The site on this target, an RNA polymerase sigma-70 region 4 domain-containing protein from Robinsoniella, posed a problem of mixed chemistry. Its helices set leucines, methionines and tyrosines among many charged side chains, so a binder had to cover greasy surface while accommodating the charges beside it.

The target sequence: MPKGGNRYVCIYKTEIWEEYEMLDKKMLEEYKVLGKEIASLKMQLADKKNQAMGCSKDKRRRVLELEKKLKHQMEECEVQKLEVEEFITDIEDVTTRMIFRYLYLENLTQKEVERKIHLDQSVISKRVTRYLKLHSMHKNT

The starting design, a helical minibinder of 85 residues: SERELAQRVRGLRYILEARGLGRRLMAAADDPEAAGTPRFERAVETYKELVANIFRYSRDVERGRDVRADARRVERLLARLERLL

Computed backbone of the complex, before any changes:
Amino acid sequence: MPKGGNRYVCIYKTEIWEEYEMLDKKMLEEYKVLGKEIASLKMQLADKKNQAMGCSKDKRRRVLELEKKLKHQMEECEVQKLEVEEFITDIEDVTTRMIFRYLYLENLTQKEVERKIHLDQSVISKRVTRYLKLHSMHKNT
Amino acid sequence: SERELAQRVRGLRYILEARGLGRRLMAAADDPEAAGTPRFERAVETYKELVANIFRYSRDVERGRDVRADARRVERLLARLERLL
């Protein structure tokens, strides 16, 4: 067996890729949290804009700084939300794309997806797993 | 609940940070001078531990458990990996 060469580099890249796959799946599962957080931040932003209009000069400065932080947080969530949506939209196979949309964008239960797609849970799970093994949101590193 | 949302948002931030560090780790794997060093090997081990602990945090949130210890471990691993890269 070769040592100090390409063998151990290939092993480590495989291990890193496996972690990528797990994180990508988790990000897909947390998509709804992104939407909820964006909605919450929009409400907080509106509140801070109103608060700034009624404040003293010193308090207003502090409120505007909080507004900037909230805006930044919202923009980060929006970018990630879009990344997930683009990843799913780019799925070429119609059946696989609809599985991902139902599971992750619409948050349907497994039973609801089975009824809509007319495939059982094992087939749905295999399609998701196979796709994620071959494709990653971590492109162009 | 509002507490659960806050905990899930924190988990999301952990995932985002881990994805960024994973990209940097993969780039280091392609650099012949970095790859195969003890530092790089520690970075890979730390990354695997980080991901495992992010998932432990997430499971504990889902089960309504106290996640303070989980959060501290994830944050220490994030900082450690950042220093190694």

All structures and changes in binding were computed, and none was checked by experiment. Each design made a single swap in the incumbent, the best binder up to that point.

## Design 1: Leu25

The first design put glutamate in place of Leu25, which packed from the binder's first helix against target Ile16. The swap was predicted to be severely damaging, and no reliable bound arrangement emerged. Pressing a carboxylate against a hydrocarbon side chain probably cost too much, since the charge would lose water without gaining a partner.

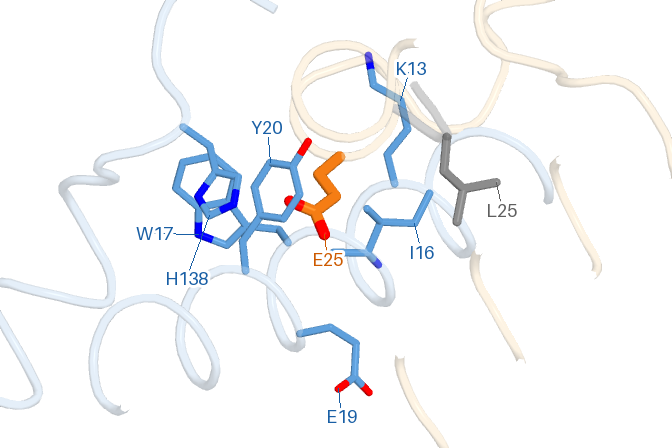
Glutamate (orange) in place of Leu25 (gray), laid onto the incumbent's pose, with target residues including Ile16, Trp17 and Tyr20 in blue. Throughout, dashed lines are the polar contacts of just the one model drawn; only those that persist from model to model count as bonds in the text.

## Design 2: Arg19

Histidine was tried in place of Arg19, a first-helix residue that packed on target Leu23 and His138, formed salt bridges with Asp24 and Glu83, and hydrogen-bonded to Gln80. Predicted affinity was about the same. Histidine lay against target Tyr20 and Leu23 and hydrogen-bonded to Asp24, while binder Arg13 gained a salt bridge to target Glu76. These contacts may have offset those lost.

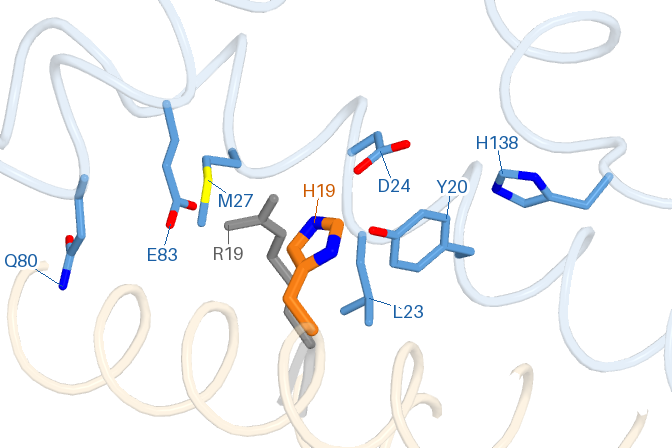
Histidine in place of Arg19, with target Tyr20, Leu23, Asp24 and Glu83.

## Design 3: Glu41

In the binder's third helix, glutamine went in place of Glu41, which packed on target Tyr12 and hydrogen-bonded to it. The swap was predicted to be harmless. Glutamine kept the packing without the hydrogen bond, suggesting that the bond mattered little, although binder Arg13 again picked up target Glu76.

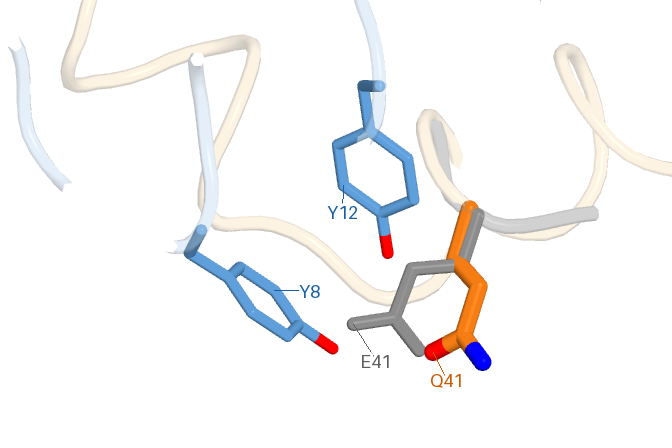
Glutamine in place of Glu41, with target Tyr8 and Tyr12.

## Design 4: Gly36

Next came alanine in place of Gly36, a second-helix residue that only grazed target Tyr8. The predicted effect was neutral. Alanine made equally scant contact, so its methyl group apparently found little to cover.

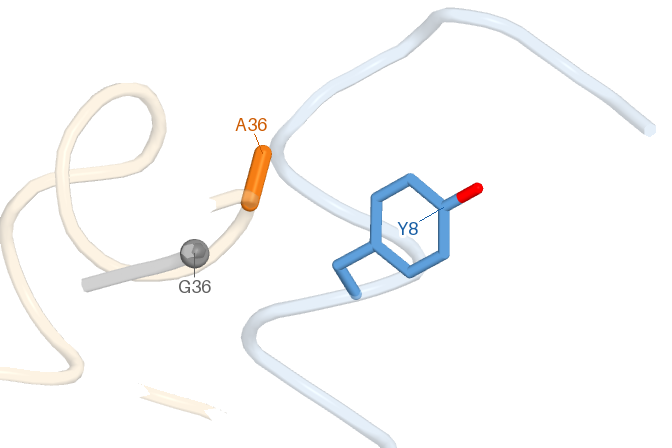
Alanine in place of Gly36, with target Tyr8.

## Design 5: Leu25

This design used valine in place of Leu25, the binder's contact with target Ile16. It was predicted to be tolerated. Valine still packed on Ile16. Taken with the glutamate design, this suggested that nonpolar character mattered more here than exact size.

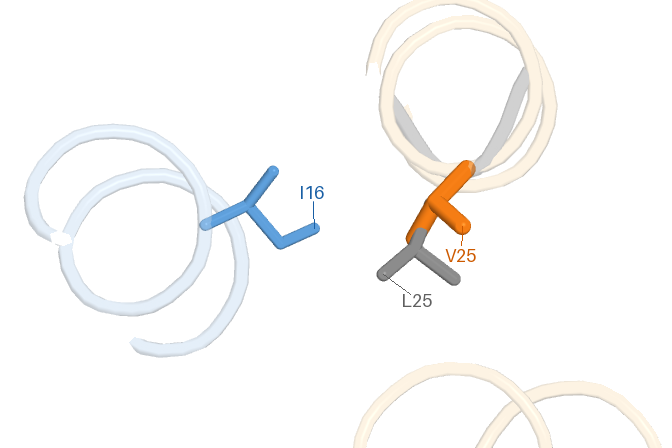
Valine in place of Leu25, with target Ile16.

## Design 6: Glu41

Lysine in place of Glu41 reversed the charge of the residue that packed on and hydrogen-bonded to target Tyr12. Predicted binding hardly moved. Lysine retained only the packing, presumably because its methylene groups could rest on the ring whatever charge lay beyond them.

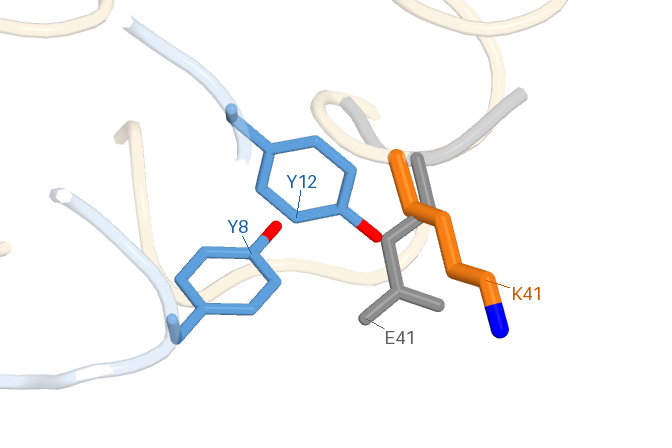
Lysine in place of Glu41, with target Tyr8 and Tyr12.

## Design 7: Tyr47

Phenylalanine in place of Tyr47 removed a hydroxyl from a third-helix ring that packed on target Ile16 and Glu19. This design was predicted to bind better and became the incumbent.

Phe47 kept that packing and also reached target Leu23. On the binder's first helix, Leu5 gained contact with target Val33, and Val9 with Leu34 and Cys77. Meanwhile, binder Arg19 lost its salt bridge to target Glu83, and binder Gly22 and Arg23 lost their backbone hydrogen bonds to target Tyr20. The likely explanation was that a wholly nonpolar ring suited this greasy patch and let the binder settle into packing worth more than the polar contacts it gave up.

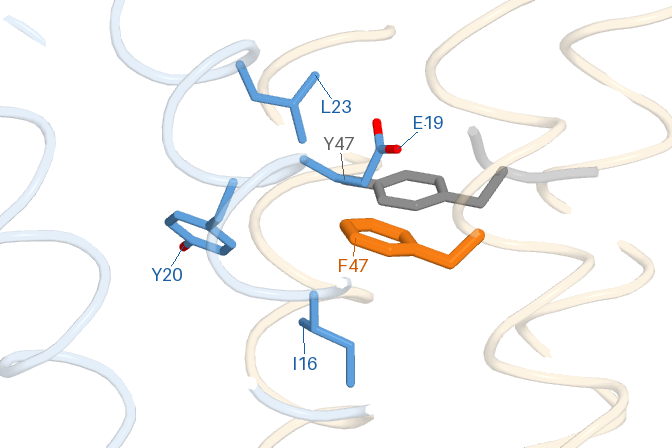
Phenylalanine in place of Tyr47, with target Ile16, Glu19, Tyr20 and Leu23.

## Design 8: Arg19

Aspartate was introduced in place of Arg19. In the new incumbent, this arginine packed on target Tyr20, Leu23 and Met27, made a backbone hydrogen bond to Tyr20 and a salt bridge to Asp24, and sat near the like charge of Lys139. Predicted affinity was far lower.

Aspartate touched only target His138, through packing and a hydrogen bond. Binder Leu5 also lost target Val33 and Lys36, and binder Val9 lost Leu34. A short, negative side chain probably could neither cover the nonpolar surface nor sit comfortably near Asp24.

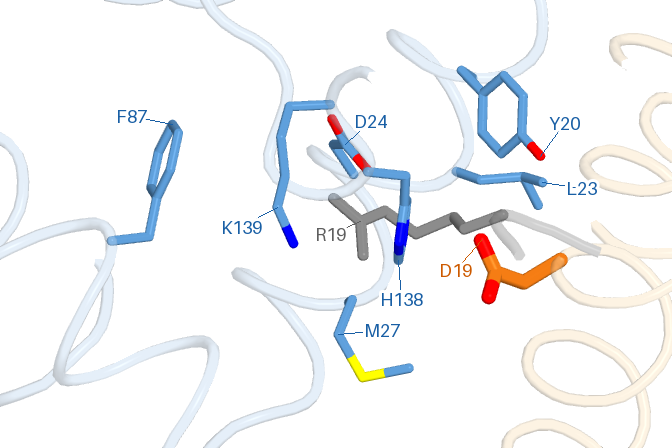
Aspartate in place of Arg19, with target Tyr20, Leu23, Asp24, Met27 and His138.

## Design 9: Leu12

Methionine was tested in place of Leu12, which packed from the first helix on target Met27, Glu30 and Leu34. The swap was predicted to be beneficial, and this design, which also carried Phe47, took over as the incumbent. Met12 preserved those contacts and extended to target Gln80. Its longer, unbranched side chain plausibly reached farther between the target's helices while staying nonpolar.

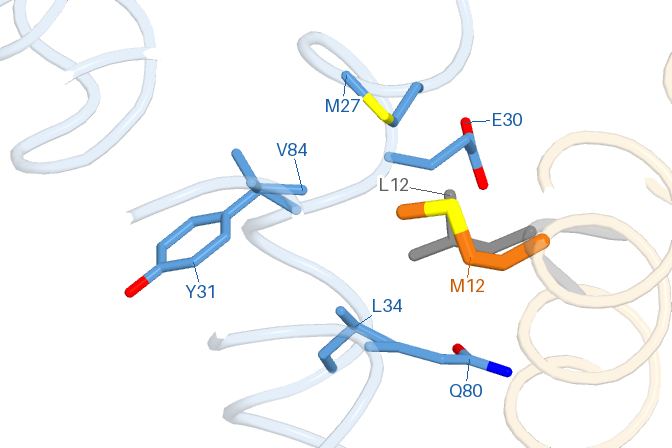
Methionine in place of Leu12, with target Met27, Glu30, Leu34 and Gln80.

## Design 10: Glu41

Arginine went in place of Glu41, which now hydrogen-bonded to target Tyr8 as well as to Tyr12, where it also packed. The change was predicted to be neutral. Arginine kept both interactions with Tyr12 but lost the bond to Tyr8. Every residue tried here packed on Tyr12, so that contact seemed to count for more than charge.

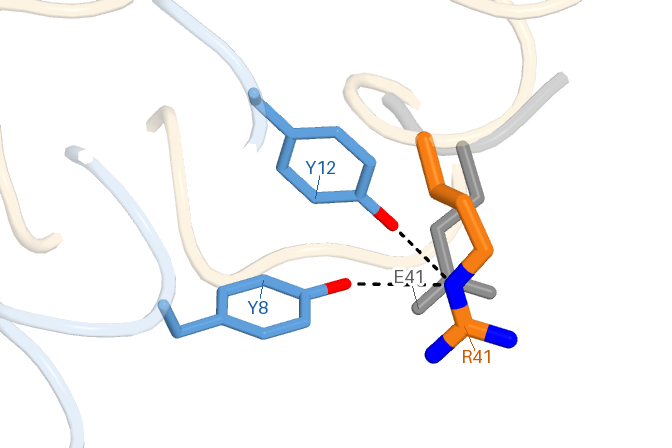
Arginine in place of Glu41, with target Tyr8 and Tyr12.

## Design 11: Ala35

The second helix received valine in place of Ala35, which just brushed target Val9. The design was predicted to bind about as well as the incumbent. Valine packed on target Tyr8, Val9 and Tyr12, and the contacts did not explain why this brought no benefit.

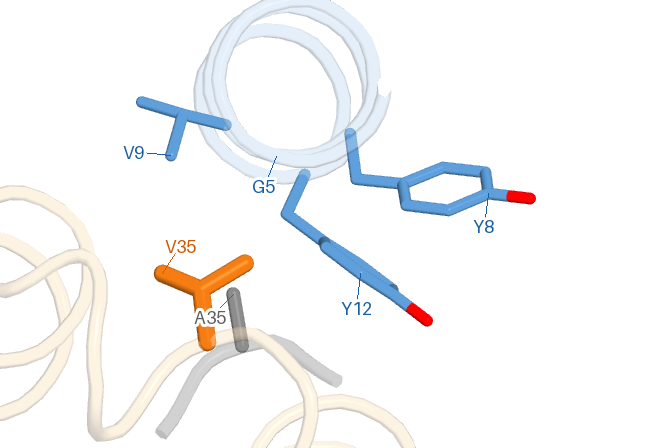
Valine in place of Ala35, with target Tyr8, Val9 and Tyr12.

## Design 12: Ala6

Serine in place of Ala6 added a hydroxyl to a first-helix residue in marginal contact with target Glu37. This was predicted to be harmless. Serine remained at the fringe of Glu37, apparently too little engaged to matter.

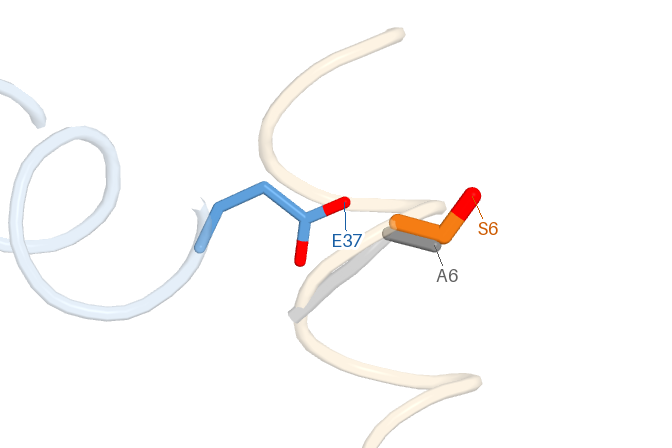
Serine in place of Ala6, with target Glu37.

## Design 13: Pro32

Histidine was put in place of Pro32, a second-helix residue that skimmed Gly4 in a target loop. Predicted affinity was essentially unchanged. Histidine made no lasting contact with the target, and there had probably been little to lose.

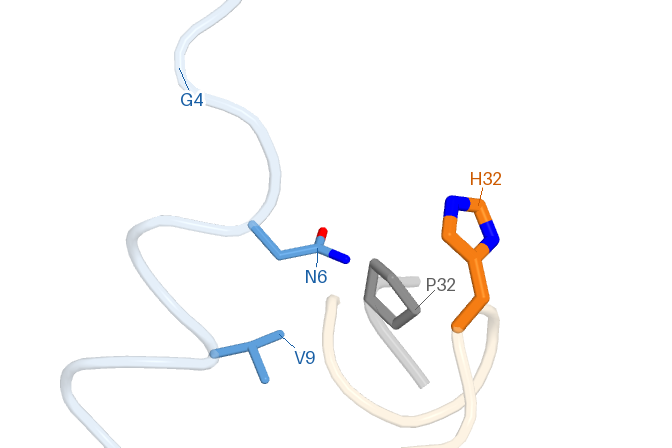
Histidine in place of Pro32, with target Gly4, Asn6 and Val9.

## Design 14: Lys48

This design had glutamate in place of Lys48, a third-helix residue that formed a salt bridge with target Glu15 and packed on Glu19. The swap was predicted to be tolerated. Glu48 still packed on Glu19 but sat close to both target carboxylates, and binder Glu41 lost its hydrogen bond to target Tyr12. The contacts left the absence of a penalty unexplained, though water may have screened the charges.

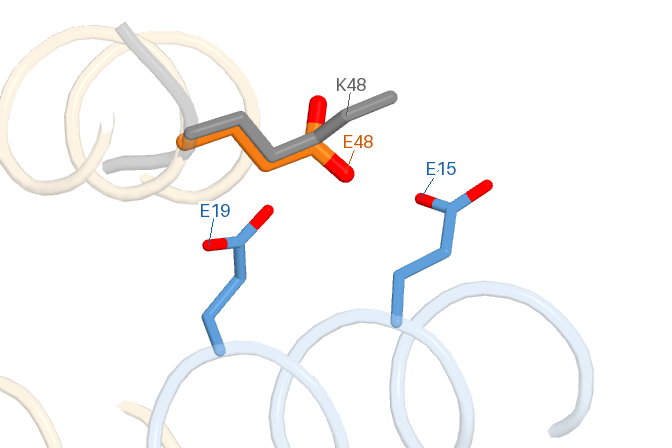
Glutamate in place of Lys48, with target Glu15 and Glu19.

## Design 15: Arg19

Threonine was tried in place of Arg19, which packed on target Tyr20, Leu23 and Met27 and paired with Asp24. The swap was predicted to be deleterious.

Threonine packed on target Tyr20 and His138 and made a backbone hydrogen bond to Tyr20. Binder Arg23 traded its side-chain hydrogen bond to Tyr20 for a backbone one, while binder Met12 lost target Gln80 and binder Ala18 lost target Leu23. Arginine and histidine had both reached Leu23 and Asp24, whereas threonine and aspartate reached neither, so spanning that pair seemed to be the requirement.

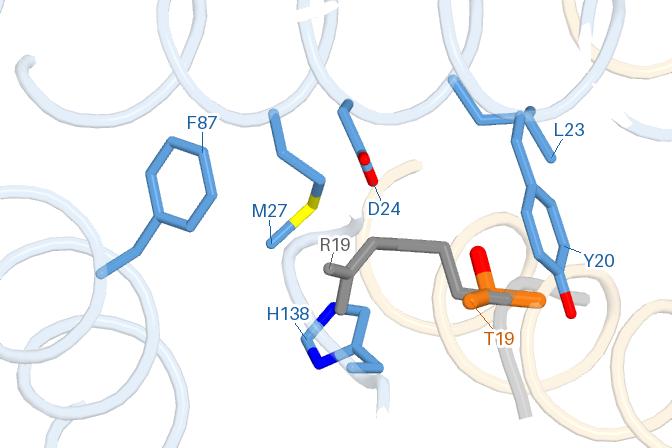
Threonine in place of Arg19, with target Tyr20, Leu23, Asp24, Met27 and His138.

## Design 16: Leu16

Isoleucine in place of Leu16 moved the branch point of a first-helix side chain that packed on target Met27, Gln80 and Glu83. The design was predicted to bind worse.

Isoleucine no longer reached Glu83. Binder Met12 shifted off target Met27 toward Val33 and Glu37, binder Leu5 and Val9 lost target Glu37 and Cys77 respectively, and binder Arg8 came near the like charge of target Lys32. Branching next to the backbone probably disturbed the fit of this whole stretch of helix.

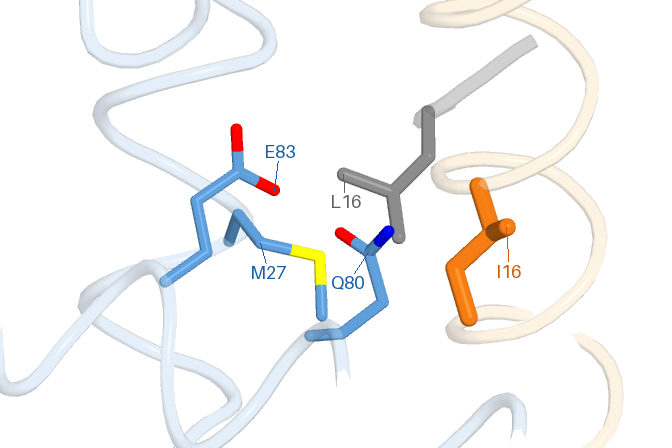
Isoleucine in place of Leu16, with target Met27, Gln80 and Glu83.

## Design 17: Asp30

Asparagine went in place of Asp30, a first-helix residue that formed a salt bridge with target Lys13. The predicted effect was neutral. Asparagine hydrogen-bonded to the same lysine, apparently an adequate substitute, even though binder Glu41 lost its hydrogen bond to target Tyr12.

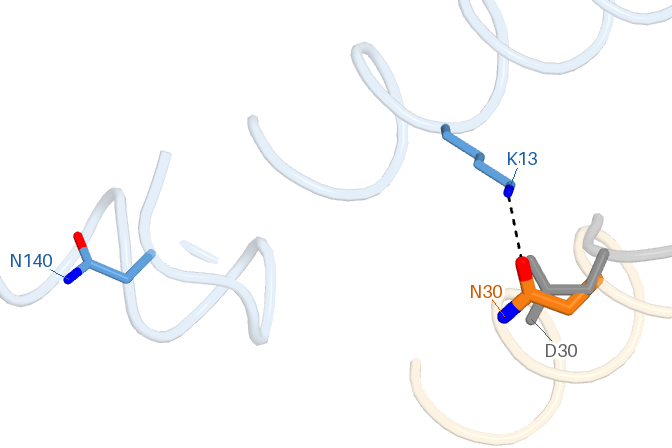
Asparagine in place of Asp30, with target Lys13 and Asn140.

## The resulting binder

The best binder was design 9, with phenylalanine in place of Tyr47 and methionine in place of Leu12. Its interface was modelled with confidence, and it was predicted to bind far better than the starting design.

Its sequence: SERELAQRVRGMRYILEARGLGRRLMAAADDPEAAGTPRFERAVETFKELVANIFRYSRDVERGRDVRADARRVERLLARLERLL

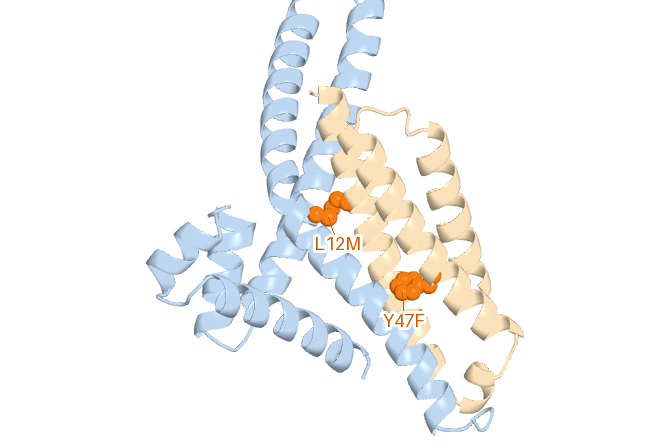
The final complex, with the target in pale blue, the binder in pale orange, and binder Met12 and Phe47 as orange spheres.

The predictions favored well-fitted nonpolar packing from the binder's first and third helices. They preferred methionine at binder position 12 against target Met27, Leu34 and Gln80, leucine at 16 against Met27, Gln80 and Glu83, and phenylalanine at 47 against Ile16 and Leu23. Binder position 25 called for a nonpolar partner for target Ile16, either leucine or valine. Position 19 needed to reach both target Leu23 and Asp24, as arginine did and as histidine did in the starting binder.

Binder positions 30, 41 and 48 tolerated changes of charge, and the swaps at peripheral positions 6, 32, 35 and 36 made little predicted difference. The choices to avoid, according to the predictions, were isoleucine at 16, threonine at 19 and, above all, a carboxylate at 19 or 25.